A methionine sat on a loop of the target, a ubiquitin-like domain-containing protein from Rubroshorea leprosula, with a nanobody's hydrophobic side chains gathered around it. Beside it ran a stretch of strands bordered by arginines.

The target sequence: MENLRVVLTTRAVTRYGIASGRVSASNRHFVEEMPRIPPEQKSRPFLARHMQGRRIYHLEYKRRMVGIRPKQTITGLRRFFREHGLQPGDRITLYKEEGNEMILMGQLISPLYVIHFERVNEVAAGEDPARLQAGDDHAP

The starting nanobody (VHH): QLQLVESGGGLVQAGGSLRLSCTASGSTFVMGWFRQGPGKEREFVAYIFDDGRFTYYADSVKGRFTISRDNAKNTLYLQMNSLKSEDTAVYYCAAQEDGWTSDLVWGKGTRVTVSS

This is the structural model for those sequences.
């Protein structure tokens, strides 16, 4: 049986995000699908495997309110970004994968989260070459 | 073929402490400890991921045992405090080389005896 993958978020990576290991993910679907962060915690950890590899990454998501708007950030991505050489403008997608399980040291892990990246050329990334050349690497 | 070698077992008085070590011959995604007491089935104790951040413990050892690892030395540790007679067991190091397969590699074990 095929595993069912549901897209949780797709985001372009910024220079700041690469340096800090972070991606904003405040879209409604991601906010609603991820488990609640316990009140006594600032973040919640989760495991995500690389879609085309065997590597599993420990990520976290944080939630804070800016006024009445929730703001969520996926953190812990520095290792993933470094290992795969991500650049500003590349895209990452987080999926939830139903119907598949992993046994880790005798413990059942479900659901699985899956992280994927796509490299985009300058034409695909923005359709504005000047904007791509001026990217975030010049913004502190 | 990953190999695991435990050390640090011995005889200790109830209420005492002991530190176990396990050296791996190469990198591992996750390492942990299991134990088998006399006449009992082998049971999970604790594990830790290669980032050194995420740990999981059996309820019977929470608050008393601490798992840690030093990736530069490929070495796993188990600090056991407030030992009880029911902690008497052969302790086995176990590891998974990557996060995809469920196959465990096992060490030969190190005996811990807690006397009252």

Every structure and binding outcome here came from computation, with nothing measured. Residues are numbered sequentially along each chain, not by an antibody scheme. Each step mutated the incumbent, the best binder up to that point.

## Step 1: G99N

The binder's Gly99 only brushed the target's Arg54, Ile56 and Met102. G99N was predicted to be binding-neutral, and the incumbent stayed. Asn99 rested against Arg54 while nearby contacts shifted, suggesting that there was room for a side chain but little reward for this one.

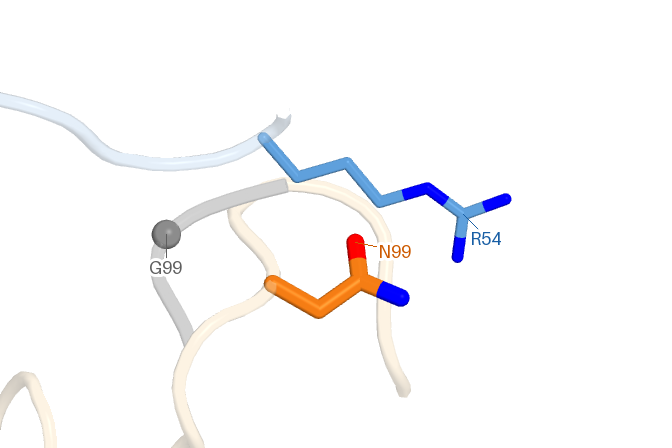
G99N beside target Arg54, with the old binder laid onto the new pose (old side chain gray, new orange, target residues blue). In every panel, a dashed line is a polar contact in that particular model; some don't hold up in repeat predictions, and the text doesn't count them.

## Step 2: F49I and F54T

The binder's Phe49 lay against the target's Leu47, His58 and Leu104, and Phe54 also met His58. Carrying F49I and F54T, the binder was impaired in predicted binding, and the pair was dropped. No reliable pose emerged. The lost aromatic surface may have mattered, but neither mutation could be blamed alone.

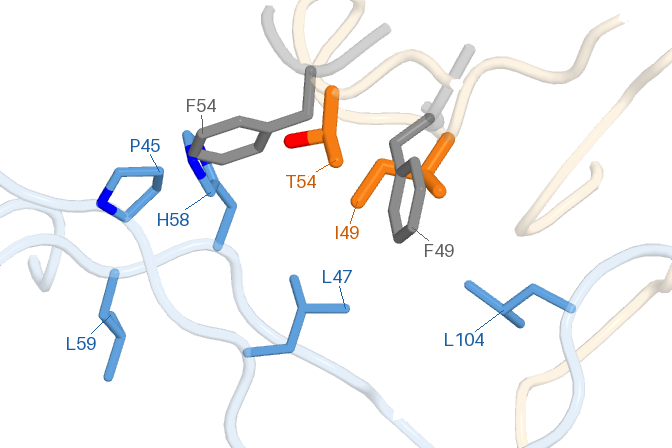
F49I and F54T with target Pro45, Leu47, His58, Leu59 and Leu104.

## Step 3: F54H

F54H changed the ring that leaned on the target's His58. The modelled grip stayed about as it was, and Phe54 was retained. The binder's His54 still met His58, so one flat ring could apparently stand in for another.

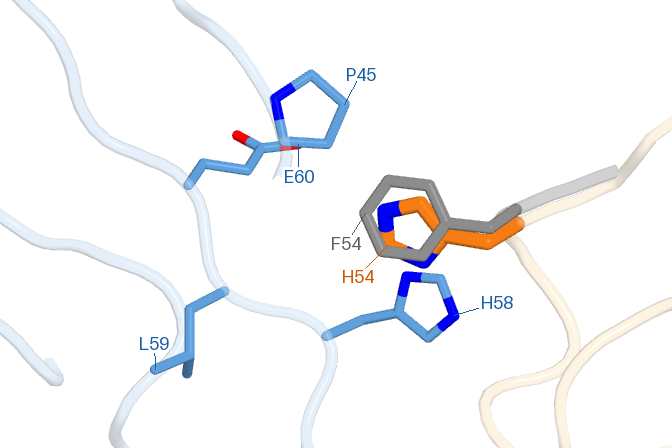
F54H with target Pro45, His58, Leu59 and Glu60.

## Step 4: A95M

The binder's Ala95 had no consistent contact with the target. A95M was a predicted gain for binding and became the incumbent. Met95 itself only grazed the target's Met105, but the binder's Phe44 now reached target Met105 and Gln107, and its Phe49 reached target Ile56. The benefit may have been indirect, with the longer side chain settling the surrounding hydrophobic face.

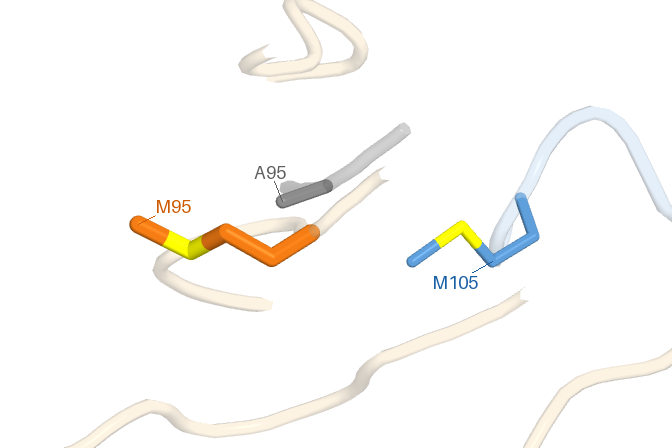
A95M beside target Met105.

## Step 5: D50L

The binder's Asp50 formed salt bridges with the target's Arg55 and Arg79. With D50L, the binder was expected to bind less well than the incumbent, which stayed. Leu50 found no steady partner, and some aromatic packing elsewhere fell away. Leucine is near aspartate in size but uncharged, so these arginines probably needed the carboxylate.

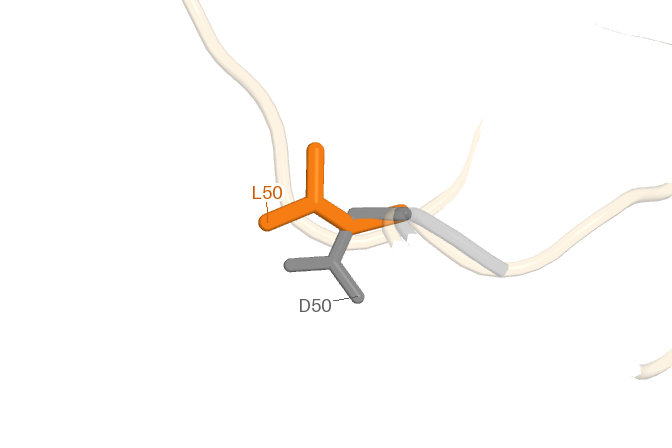
D50L, with the old binder laid onto the new pose and no target residue near enough to draw.

## Step 6: Q96W

Q96W replaced a glutamine that hydrogen-bonded to the backbone of the target's Ile103 and Met105 and touched its Leu104. The predicted grip loosened sharply, and Gln96 was kept. The variant could not be placed with confidence. A bulky indole probably could not reproduce the way a slim amide paired with that backbone.

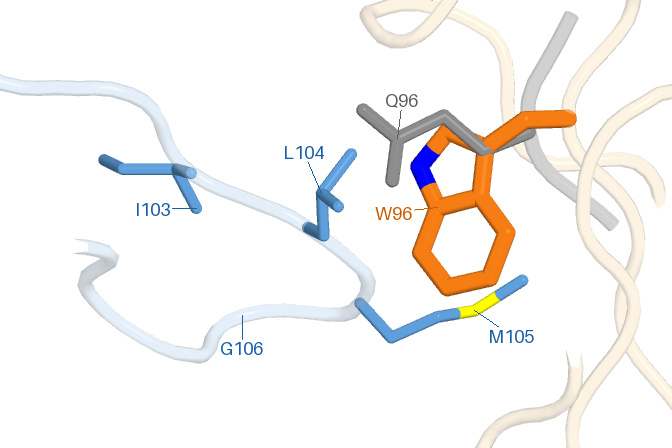
Q96W, laid onto the earlier design's pose, with target Ile103, Leu104, Met105 and Gly106.

## Step 7: D98M

The binder's Asp98 lay against the target's Arg54 in a salt bridge. D98M was computed to be neutral for binding and was not adopted. Met98 turned to the target's Ile56 and Leu104, and binder Phe29 picked up target Arg55. New hydrophobic packing plausibly paid for the lost charge pair, a trade that leucine had not found at position 50.

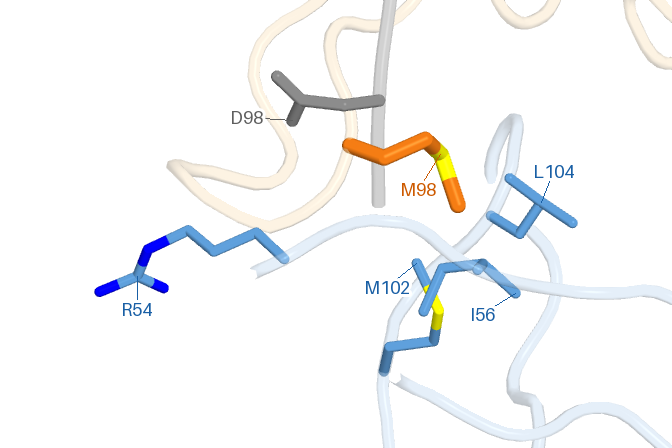
D98M with target Arg54, Ile56, Met102 and Leu104.

## Step 8: W100P

The binder's Trp100 touched the target's Arg49, Gly53 and Arg54 and hydrogen-bonded to the Gly53 backbone. Carrying W100P, the binder was essentially unchanged in predicted binding, so the incumbent held. Pro100 merely skimmed target Arg54 and Met102, while binder Asp98 switched its salt bridge from Arg54 to Arg55. The large ring seemed to contribute less than its contacts implied.

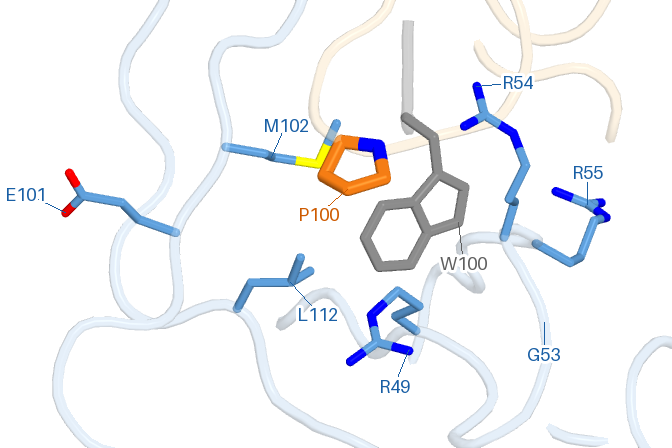
W100P with nearby target residues, including Arg49, Gly53, Arg54, Arg55 and Met102.

## Step 9: F54S

F54S removed a ring that by now spanned the target's Pro45, Leu47 and His58. The computed hold weakened, and the mutation was discarded. The binder's Ser54 kept only His58, and its Phe44 and Phe49 lost some packing too. Serine was probably too small to cover this patch of strand.

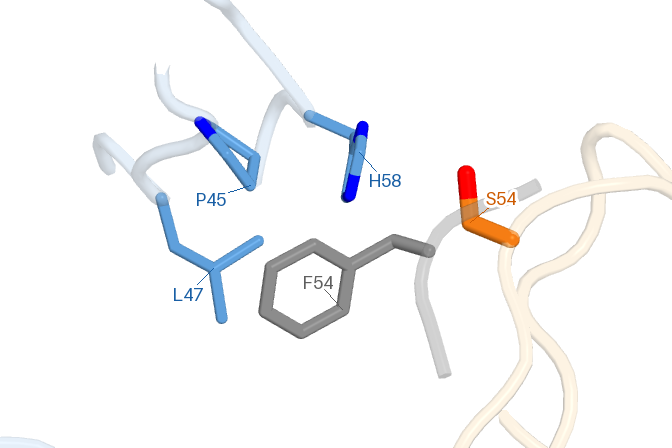
F54S with target Pro45, Leu47 and His58.

## Step 10: D51S and Q96V

The binder's Asp51 hydrogen-bonded to target His58, and its Gln96 to the backbone of target Ile103 and Met105. D51S with Q96V was a large predicted loss for binding and was set aside. There was no trustworthy pose to inspect. Valine's side chain cannot form hydrogen bonds, so losing Gln96 was a likely cause, as in step 6, though D51S may have contributed.

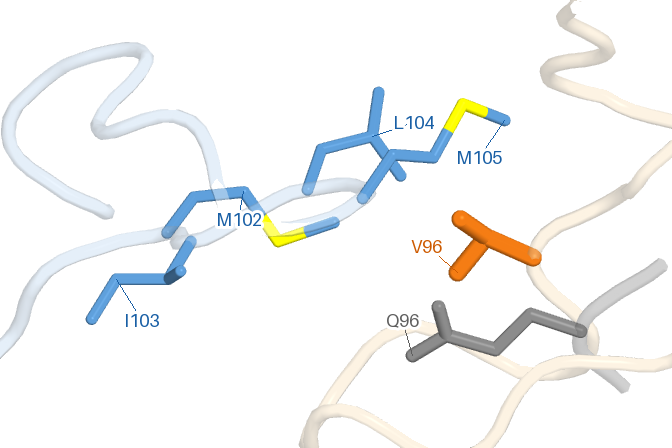
Q96V with target Met102, Ile103, Leu104 and Met105.

## Step 11: F54Y

The binder's Phe54 covered the target's Pro45, Leu47 and His58. Carrying F54Y, the binder improved in predicted binding and took over as incumbent. Tyr54 touched the same residues, consistent with this patch suiting an aromatic ring. The contacts did not explain why the added hydroxyl helped.

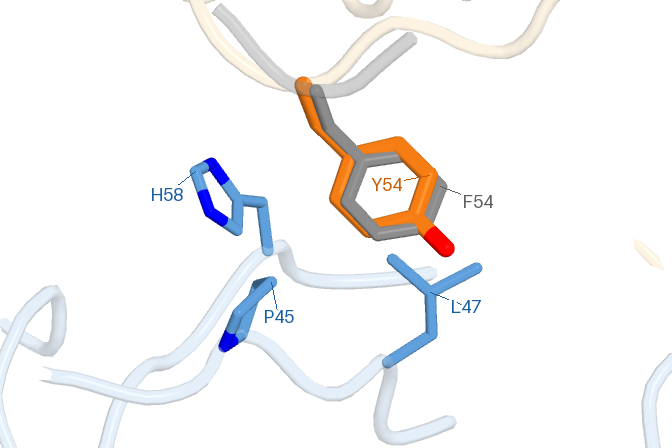
F54Y with target Pro45, Leu47 and His58.

## Step 12: A94W and D98F

A94W enlarged a residue that just reached the target's Met105, and D98F replaced one resting on its Arg54. The modelled grip became much looser, and neither was kept. No dependable pose was found. Since position 98 had accepted methionine, crowding by the binder's Trp94 was a reasonable suspect, but it was not tested alone.

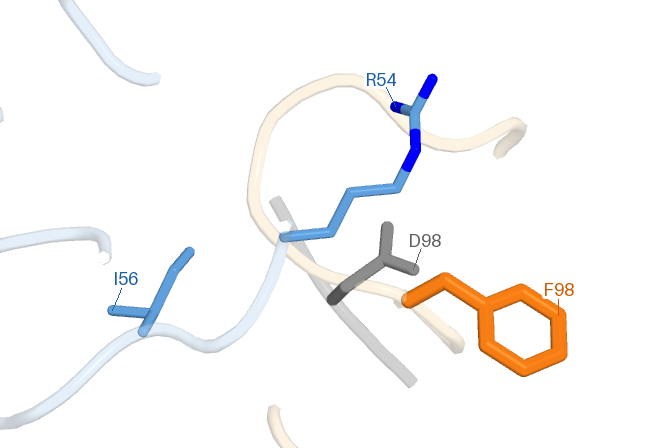
D98F with target Arg54 and Ile56.

## Step 13: Y47L

The binder's Tyr47 pressed against the target's Leu104 and Met105. Y47L was a major loss for predicted binding, so tyrosine stayed. The leucine kept those partners, yet binder Phe29 lost target Ile56, binder Asp50 lost its bridge to Arg55, and binder Tyr54 lost Pro45. The larger ring may have held the nanobody at an angle that let those other contacts form.

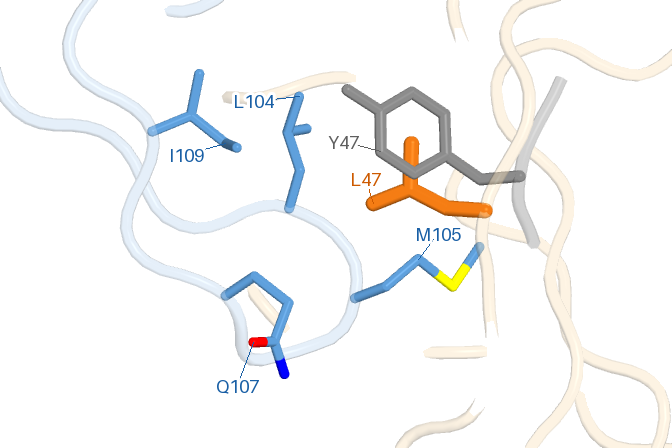
Y47L with target Leu104, Met105, Gln107 and Ile109.

## Step 14: Y54I

The binder's Tyr54 lay across the target's Pro45, Leu47 and His58. With Y54I, computed binding fell far below that of the incumbent, which remained. The isoleucine reached only His58, and the binder's Phe44, Phe49 and Tyr56 also shed contacts. Hydrophobicity alone seemed insufficient here, as a branched chain lacks the flat face shared by histidine, phenylalanine and tyrosine.

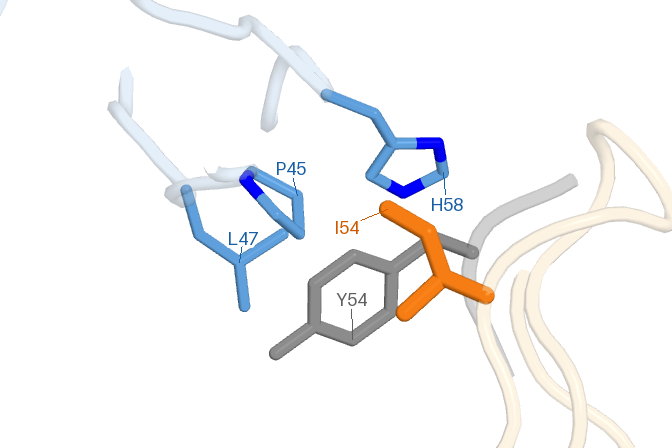
Y54I with target Pro45, Leu47 and His58.

## Step 15: D51K and G99A

D51K reversed the charge of a residue hydrogen-bonded to the target's His58, while G99A added a methyl where glycine brushed target Arg54, Ile56, Met102 and Ile103. The predicted hold slackened greatly, and the pair was rejected. The binder's Ala99 settled on Ile56 and Met102, but its Lys51 sat near the target's Arg79. Repulsion between those positive charges was the likelier cause, although the mutations were not separated.

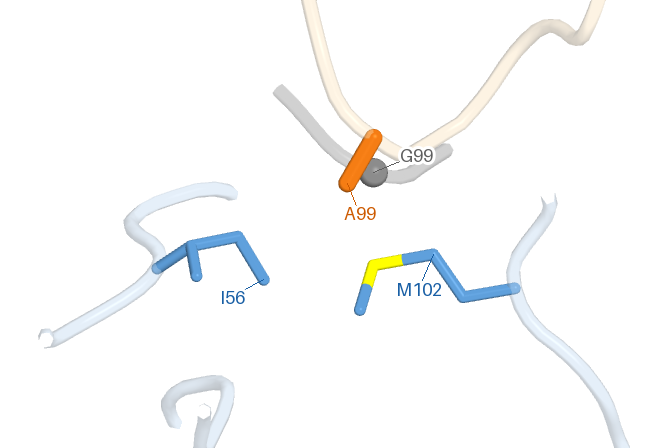
G99A with target Ile56 and Met102.

## Step 16: F29M and W100Q

The binder's Phe29 rested on target Arg55 and Ile56, while its Trp100 met target Arg49 and Arg54 and bonded to the Gly53 backbone. F29M with W100Q was a predicted gain for binding, and both entered the incumbent. Met29 kept the same partners, and Gln100 held on to Gly53 and Arg54 but not Arg49. Flexible side chains may have fitted this arginine-rich edge more easily, though the contacts showed no clear cause and neither mutation could claim the credit.

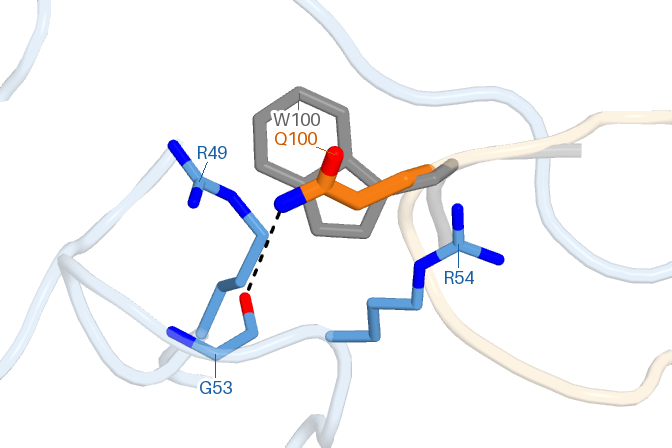
W100Q with target Arg49, Gly53 and Arg54.

## Step 17: M95A and G99S

The binder's Met95 lightly touched target Met105, and its Gly99 made a backbone-to-backbone hydrogen bond with target Arg54. Carrying M95A and G99S, the binder was about level with the incumbent in modelled binding and did not replace it. Ser99 kept that bond, added another to the Arg54 backbone and met target Arg49 and Ile56. Those additions may have offset giving up the methionine that helped in step 4.

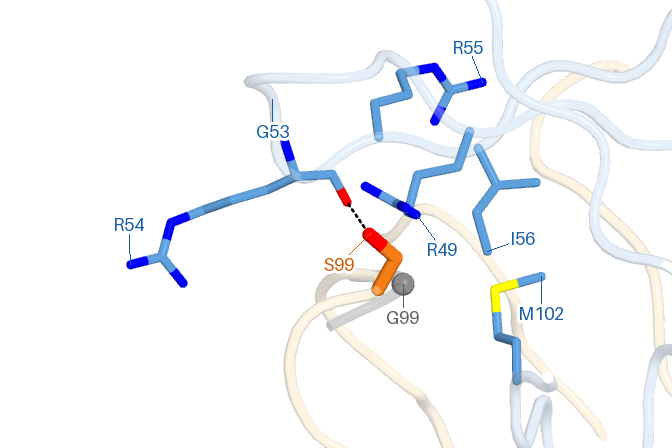
G99S with target Arg49, Gly53, Arg54, Arg55, Ile56 and Met102.

## Step 18: G32P and D98S

G32P altered a glycine at the fringe of the target's Met105, and D98S removed an aspartate salt-bridged to its Arg54. The expected grip loosened severely, and the incumbent stood. The variant had no convincing pose. Proline may have distorted the binder's backbone near Met105, or serine may have lost the bridge without methionine's compensating bulk.

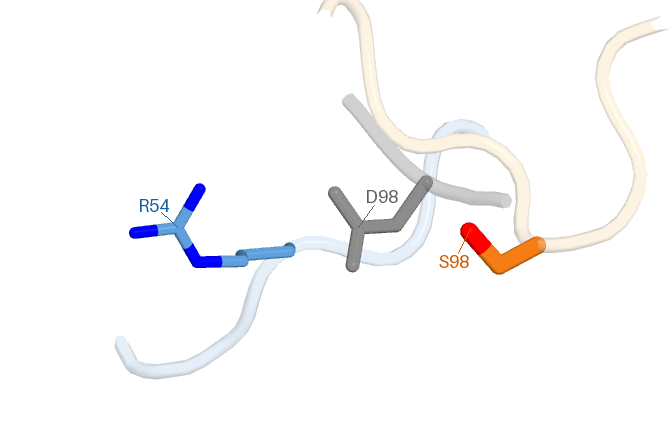
D98S beside target Arg54.

## The final design

The best design was the one from step 16: QLQLVESGGGLVQAGGSLRLSCTASGSTMVMGWFRQGPGKEREFVAYIFDDGRYTYYADSVKGRFTISRDNAKNTLYLQMNSLKSEDTAVYYCAMQEDGQTSDLVWGKGTRVTVSS

It carried F29M, F54Y, A95M and W100Q and ranked far above the start in predicted binding. Its interface was modelled with moderate confidence.

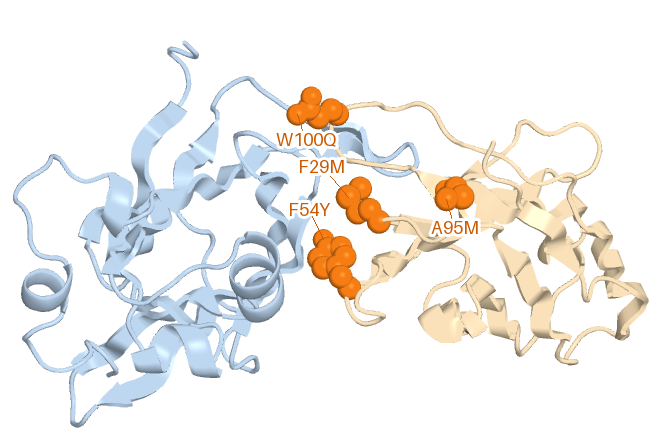
The final complex, with the target pale blue, the binder pale orange and side chains that differ from the start as orange spheres.

## What the target wanted

The predictions favored a hydrophobic cradle for the target's Leu104 and Met105, built from the binder's Val30, Phe34, Tyr47, Phe49 and its own Leu104. Leucine was a poor substitute for Tyr47, while methionine at binder position 95 seemed to help indirectly. Alongside, the models favored the binder's Gln96 bonding to the target backbone, and a flat ring at position 54, preferably tyrosine, over target Pro45, Leu47 and His58.

Around that core, they favored complementary polar groups: binder Asp50 against target Arg55 and Arg79, and binder Asp51 at His58. Binder positions 98 to 100 were more forgiving, and Gln100 did well when paired with Met29.

The predictions argued against removing the charge at binder position 50 or putting small or branched residues at 54, and every variant that replaced Gln96 fared badly. A positive charge at 51, bulk at 94 and proline at 32 also looked worth avoiding, though each was seen only alongside another mutation.